Engineer: The target is a type II toxin-antitoxin system PemK/MazF family toxin from Actinomycetota: MNRGDVCWVELPSEKRRPAVVLTRTEAIPVMRKVTVAFLTGTVRDIPTEVRLGPDDGLPKECVASLDNLRAINRALLSEPIAGLSGPRMHEVCKALAIATGCD

The starting antibody Fv, numbered sequentially along each chain, is: VH: EVQLVESGGGLVQPGGSLRLSCAASGFTIYDNYMHWVRQAPGKGLEWVAYIYPESGRTSYADSVKGRFTISADTSKNTAYLQMNSLRAEDTAVYYCARTDVSEWKSGDLAMDYWGQGTLVTVSS VL: DIQMTQSPSSLSASVGDRVTITCRASQSIYSYLAWYQQKPGKAPKLLIYSASSLQSGVPSRFSGSRSGTDFTLTISSLQPEDFATYYCQQARFGQPPTFGQGTKVEIK

Analyst: All structures and binding effects here are computed, not measured.

Engineer: Take heavy R57T with heavy K105D. Arg57 lies against target Pro54 and forms a salt bridge with Asp55, while Lys105 makes a backbone hydrogen bond to target Arg16.

Analyst: Predicted binding is weaker, and no reliable pose emerges. Threonine cannot keep the salt bridge, a plausible cost, but this pair doesn't separate the two effects.

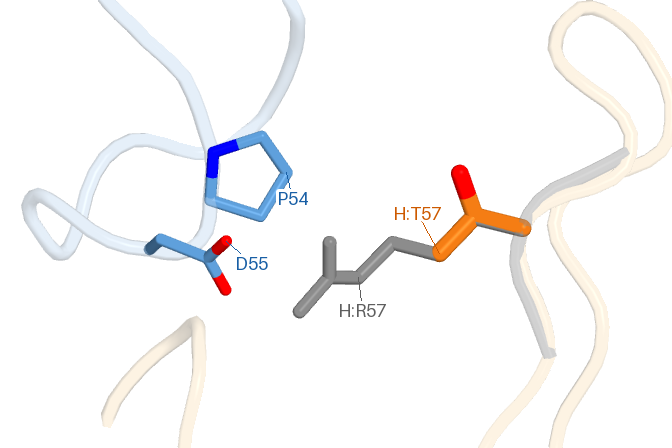
Heavy R57T overlaid on the earlier pose by target Pro54 and Asp55, with the old side chain gray, the new one orange and target residues blue. Only one of the repeated predictions is pictured each time, with dashes for its possible hydrogen bonds; the text counts only contacts that most of the models share.

Engineer: What about heavy S106Y with light S31K? The serines only graze target Pro59 and Glu79, respectively.

Analyst: Computed binding goes down, and the pose is uncertain. Larger side chains may fit poorly here, though such faint original contacts explain little.

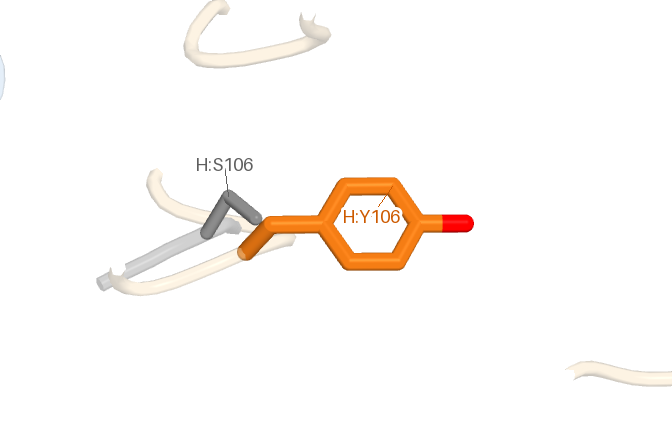
Heavy S106Y, with no target residue near enough to draw.

Engineer: And heavy V101D with light S31Y? Val101 rests on target Pro59, and Ser31 brushes target Glu79.

Analyst: That mutant is a much poorer predicted binder, with no dependable placement. A charge against proline's nonpolar ring is probably unfavorable, but the tyrosine could also contribute.

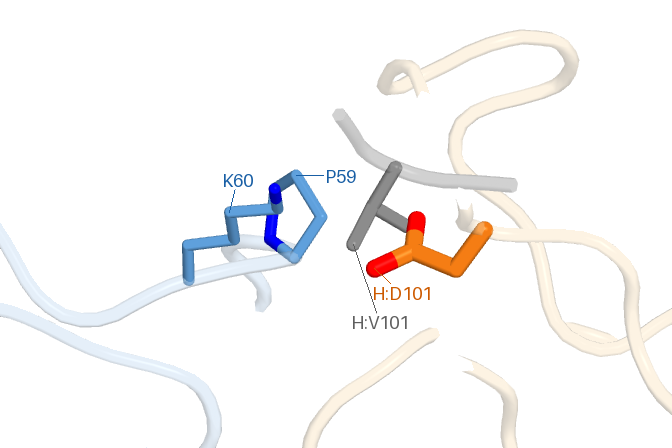
Heavy V101D beside target Pro59 and Lys60.

Engineer: Suppose that valine on target Pro59 changes alone, as heavy V101A.

Analyst: Predicted affinity is lower, and the pose is unresolved. Alanine stays nonpolar but lacks valine's branches, so it likely covers too little of the proline.

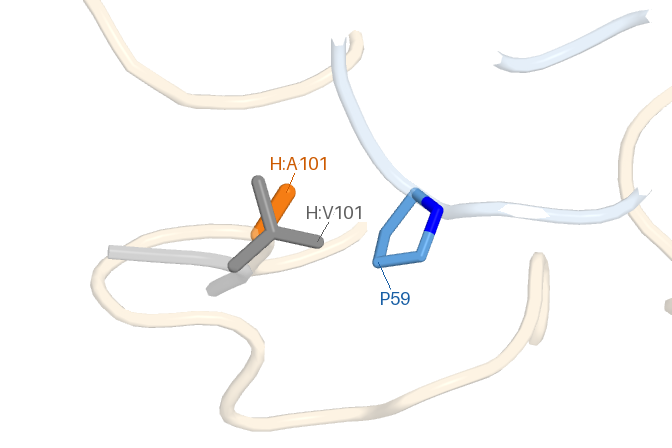
Heavy V101A next to target Pro59.

Engineer: How about heavy Y52F with heavy K105H? Tyr52 leans on target Lys60, and Lys105 has its backbone bond to target Arg16.

Analyst: Predicted binding is much stronger, and this becomes the working design. Phe52 keeps the Lys60 contact, while His105 trades the Arg16 bond for contact with target Trp8. Heavy Trp104 gains target Leu39, Thr40 and Gly41, giving up Trp8, Pro59 and its own Arg16 bond. Rearranged loop packing may explain the gain, but neither substitution can be credited alone.

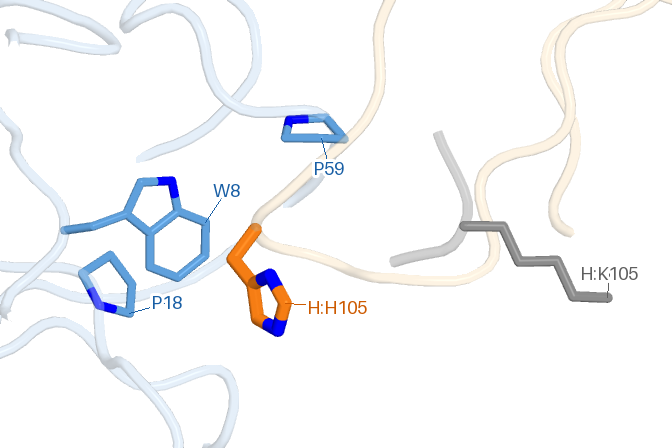
Heavy K105H near target Trp8, Pro18 and Pro59, with the old binder overlaid on the new pose.

Engineer: From there, what does heavy F52S do? The ring sits against target Lys60.

Analyst: Computed binding drops sharply, leaving no trustworthy pose. An aromatic face can cover the hydrocarbon stretch of a lysine, and serine is presumably too small for that.

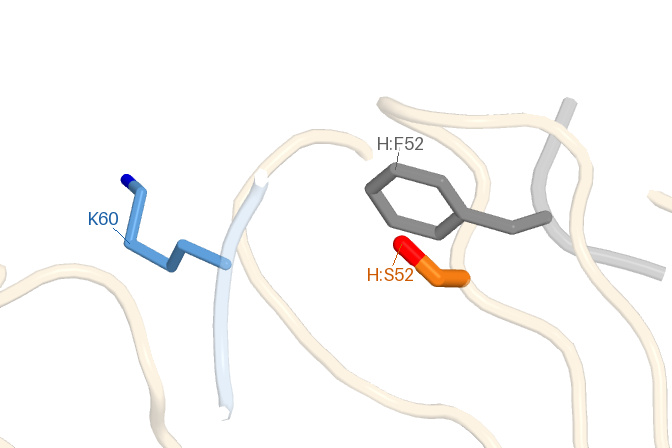
Heavy F52S beside target Lys60.

Engineer: Consider heavy R57T with heavy H105D. Arg57 still meets target Pro54 and Asp55, and His105 touches target Trp8.

Analyst: Predicted affinity is far lower. Asp105 still reaches Trp8, but Thr57 makes no lasting contact with the target. The missing salt bridge is a likely cause, though aspartate may also suit the tryptophan poorly.

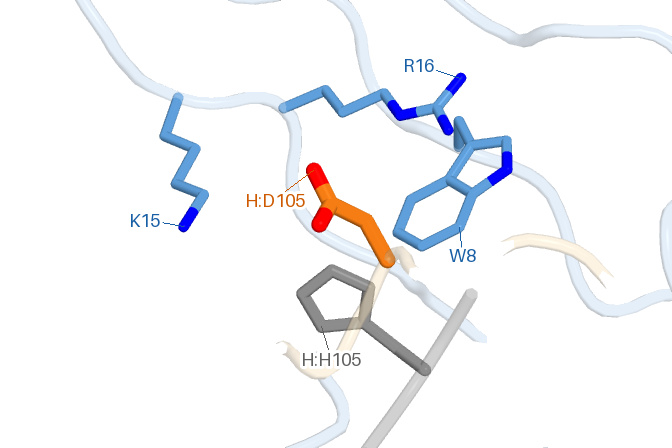
Heavy H105D near target Trp8, Lys15 and Arg16, with the old binder overlaid on the new pose.

Engineer: What happens with light Y30E? Tyr30 spans target Pro80, Ile81 and Ala82 and hydrogen-bonds to the Gly83 backbone.

Analyst: It is a poorer predicted binder. Glu30 has no consistent contact, and the pose moves. Heavy Trp104 swaps target Thr40 and Gly41 for Trp8 and Leu58, and heavy His105 leaves Trp8. A new salt bridge from heavy Glu103 to target Lys15 apparently cannot make up for losing the ring on that nonpolar patch.

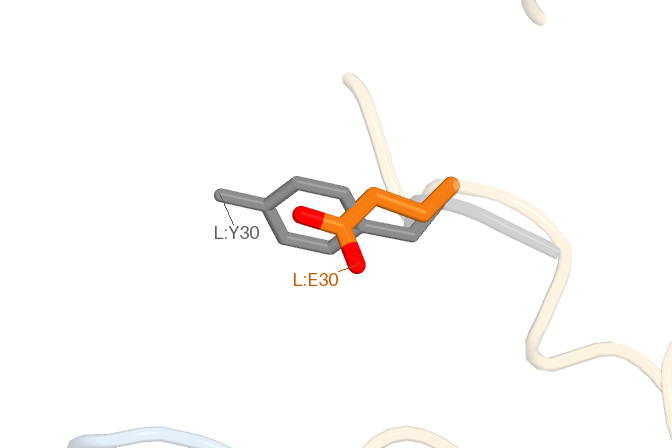
Light Y30E, with the old binder overlaid on the new pose and no target residue close enough to show.

Engineer: And heavy R57T by itself, changing the arginine that meets target Pro54 and Asp55?

Analyst: Predicted binding is much weaker, with no convincing pose. So this substitution is enough for a large loss, probably because threonine has neither the reach nor the positive charge to pair with Asp55.

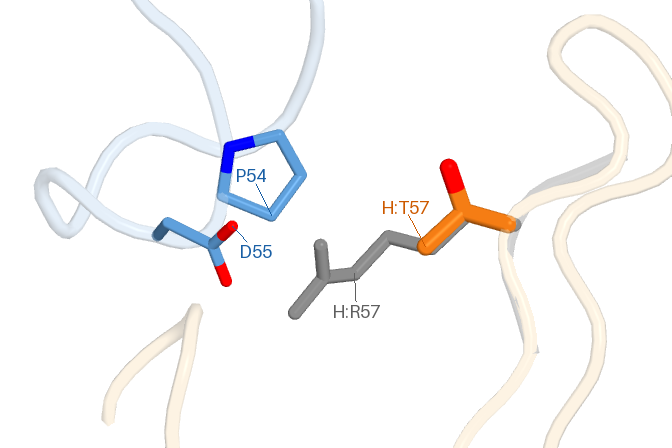
Heavy R57T overlaid on the earlier pose by target Pro54 and Asp55.

Engineer: Take heavy H105M, where the histidine contacts target Trp8.

Analyst: Computed binding goes down. Methionine touches target Trp8, Pro18, Leu58, Pro59 and Cys62, while heavy Trp104 loses target Lys60. It may compete with Trp104 for the same surface, so wider contact at one position need not help the whole interface.

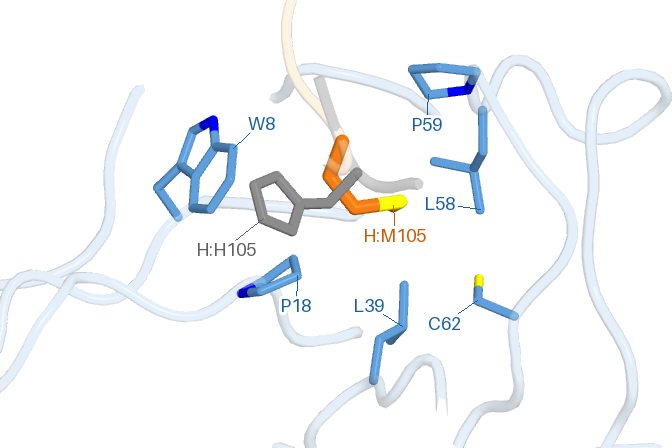
Heavy H105M among target Trp8, Pro18, Leu39, Leu58, Pro59 and Cys62.

Engineer: What about heavy V101Y? The valine now touches both target Pro59 and Lys60.

Analyst: Predicted affinity falls steeply, and the placement is unreliable. Tyrosine is probably too bulky. Together with the alanine result, that suggests a snug site for a modest nonpolar side chain.

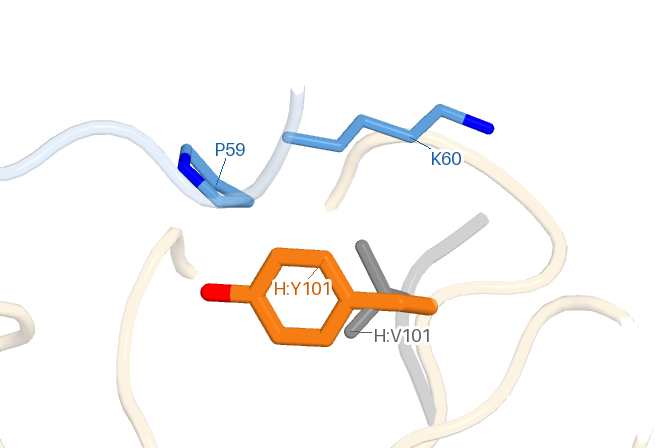
Heavy V101Y overlaid on the earlier pose by target Pro59 and Lys60.

Engineer: How does light F93L fare? Phe93 lies across target Gly57, Leu58 and Pro59.

Analyst: The mutant is a far poorer predicted binder. Leucine keeps those neighbors and adds target Pro54, but light Gly94 loses its backbone hydrogen bond to Pro54. A flat ring may fit this loop better than a branched chain.

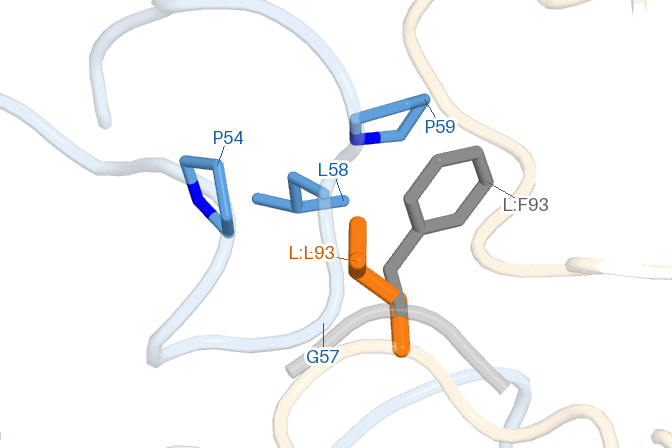
Light F93L against target Pro54, Gly57, Leu58 and Pro59.

Engineer: And heavy W104V? The tryptophan contacts target Pro18, Leu39, Thr40, Gly41, Lys60 and Cys62.

Analyst: Computed binding goes down a long way, and no pose is dependable. Valine is hydrophobic too, but likely cannot span the surface that the broad indole covers.

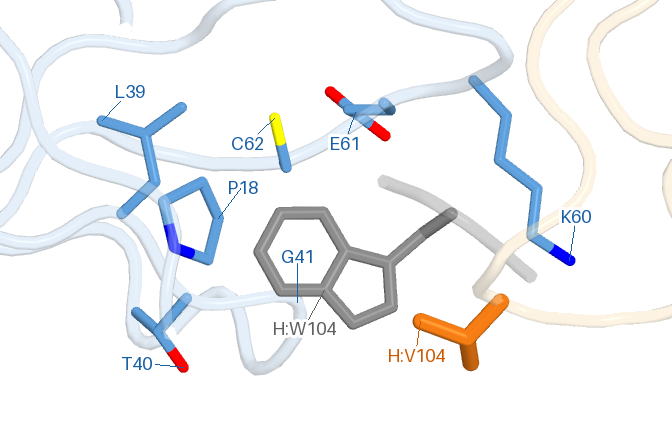
Heavy W104V overlaid on the earlier pose among target Pro18, Leu39, Thr40, Gly41, Lys60, Glu61 and Cys62.

Engineer: Suppose the ring against target Lys60 becomes glutamine, heavy F52Q.

Analyst: Predicted binding is far weaker. Gln52 hydrogen-bonds to the target Pro59 backbone instead, heavy Glu103 pairs with target Lys15, and light Tyr30 loses target Ile81. The new polar links seem a poor exchange for an aromatic face on the lysine.

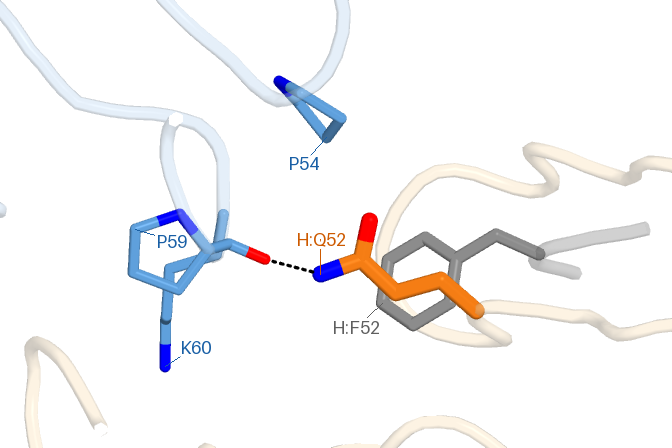
Heavy F52Q near target Pro54, Pro59 and Lys60.

Engineer: What does light Y32L do? Tyr32 hydrogen-bonds to the backbone of target Ile81.

Analyst: Predicted affinity is higher, so this becomes the working design. Leucine replaces the bond with nonpolar contact against Ile81. Heavy Trp104 returns to target Trp8 and Pro59, leaving Leu39, Thr40 and Gly41, and heavy His105 gains a backbone bond to target Arg16. Either the hydrophobic match or the resettled heavy loop could explain the gain.

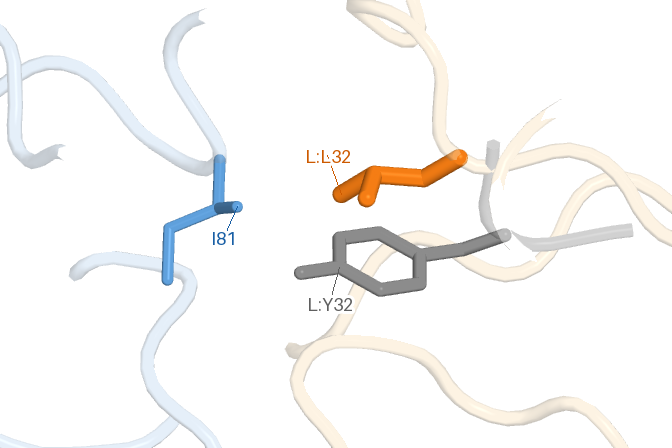
Light Y32L beside target Ile81.

Engineer: On that design, take light F93E. The ring still covers target Gly57, Leu58 and Pro59.

Analyst: Computed binding drops heavily, and the pose is in doubt. Glutamate presumably pays to shed water against a nonpolar stretch with no positive partner.

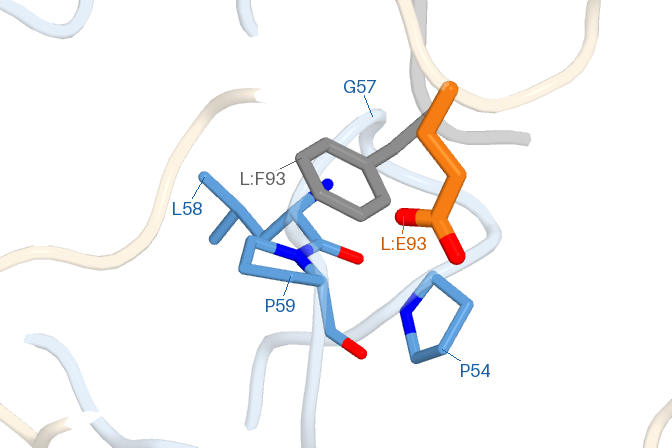
Light F93E near target Pro54, Gly57, Leu58 and Pro59.

Engineer: And light F93L at that same stretch, now that light Leu32 is present?

Analyst: Predicted binding is weaker. Leu93 touches the same target residues as phenylalanine, and light Arg66 gains a salt bridge to target Glu79. The contacts don't explain the loss, though ring shape may again matter.

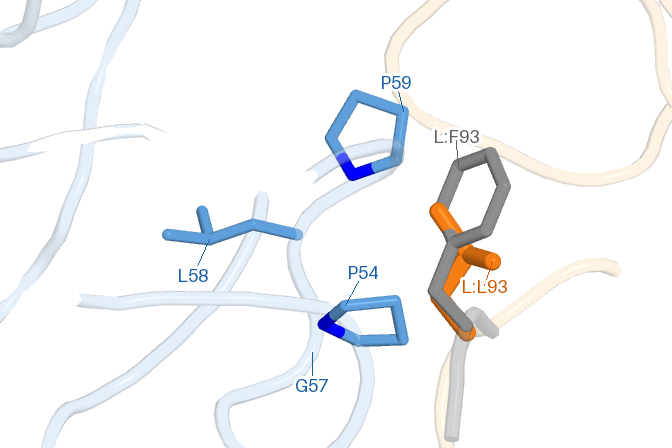
Light F93L beside target Pro54, Gly57, Leu58 and Pro59.

Engineer: What about heavy W104S with light S31V? Trp104 contacts target Trp8, Pro18, Pro59, Lys60 and Cys62, while Ser31 skims target Glu79 and Pro80.

Analyst: Predicted affinity is lower. Ser104 keeps no stable contact, Val31 rests against target Glu79, and light Arg66 pairs with that glutamate. Losing the indole is the likely cost, as with valine there, but the two substitutions aren't separated.

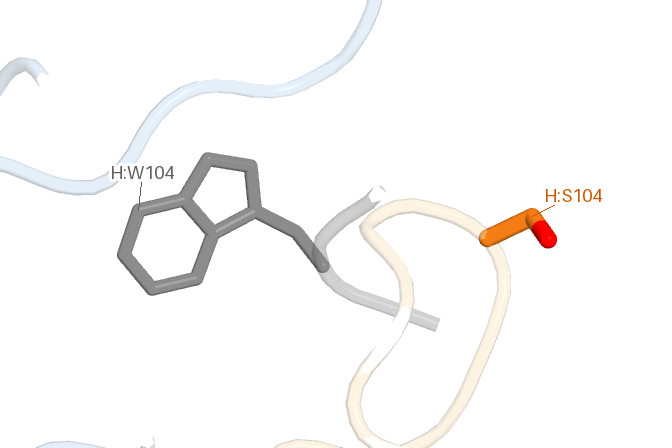
Heavy W104S, with the old binder overlaid on the new pose and no target residue near enough to draw.

Engineer: Which design comes out best overall?

Analyst: The one carrying heavy Y52F, heavy K105H and light Y32L. Its predicted binding is much stronger than the start's, and its interface is modelled with confidence: VH: EVQLVESGGGLVQPGGSLRLSCAASGFTIYDNYMHWVRQAPGKGLEWVAYIFPESGRTSYADSVKGRFTISADTSKNTAYLQMNSLRAEDTAVYYCARTDVSEWHSGDLAMDYWGQGTLVTVSS VL: DIQMTQSPSSLSASVGDRVTITCRASQSIYSLLAWYQQKPGKAPKLLIYSASSLQSGVPSRFSGSRSGTDFTLTISSLQPEDFATYYCQQARFGQPPTFGQGTKVEIK

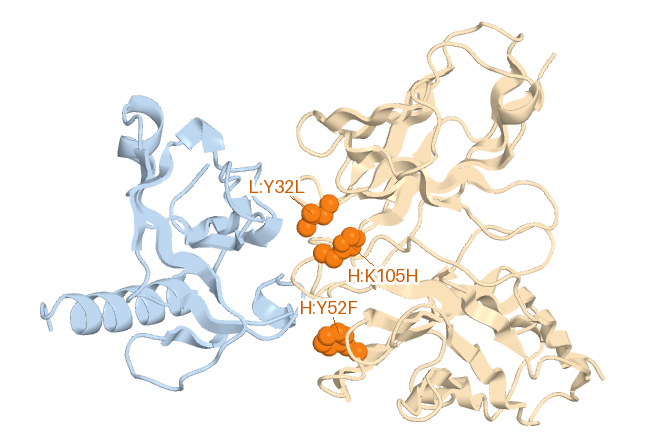
The whole final complex, with the target pale blue, the binder pale orange and side chains that differ from the start as orange spheres.

Engineer: So what does this target want from a binder?

Analyst: The predictions favor nonpolar cover around target Pro59 and Lys60: a broad tryptophan at heavy 104, a compact valine at heavy 101, and phenylalanine at heavy 52 and light 93. They favor arginine at heavy 57 to pair with target Asp55, and histidine over methionine at heavy 105. Along target Pro80 to Gly83, they prefer tyrosine at light 30 and leucine at light 32. Heavy Tyr33 and light Gly94 add hydrogen bonds to the target backbone, though neither is varied.

They argue against replacing the rings at heavy 52 and 104 or light 30 and 93 with smaller or polar side chains, putting acids on nonpolar patches, resizing heavy Val101, or removing heavy Arg57. Extra contacts are not enough, since several mutants gain them and still have lower predicted affinity.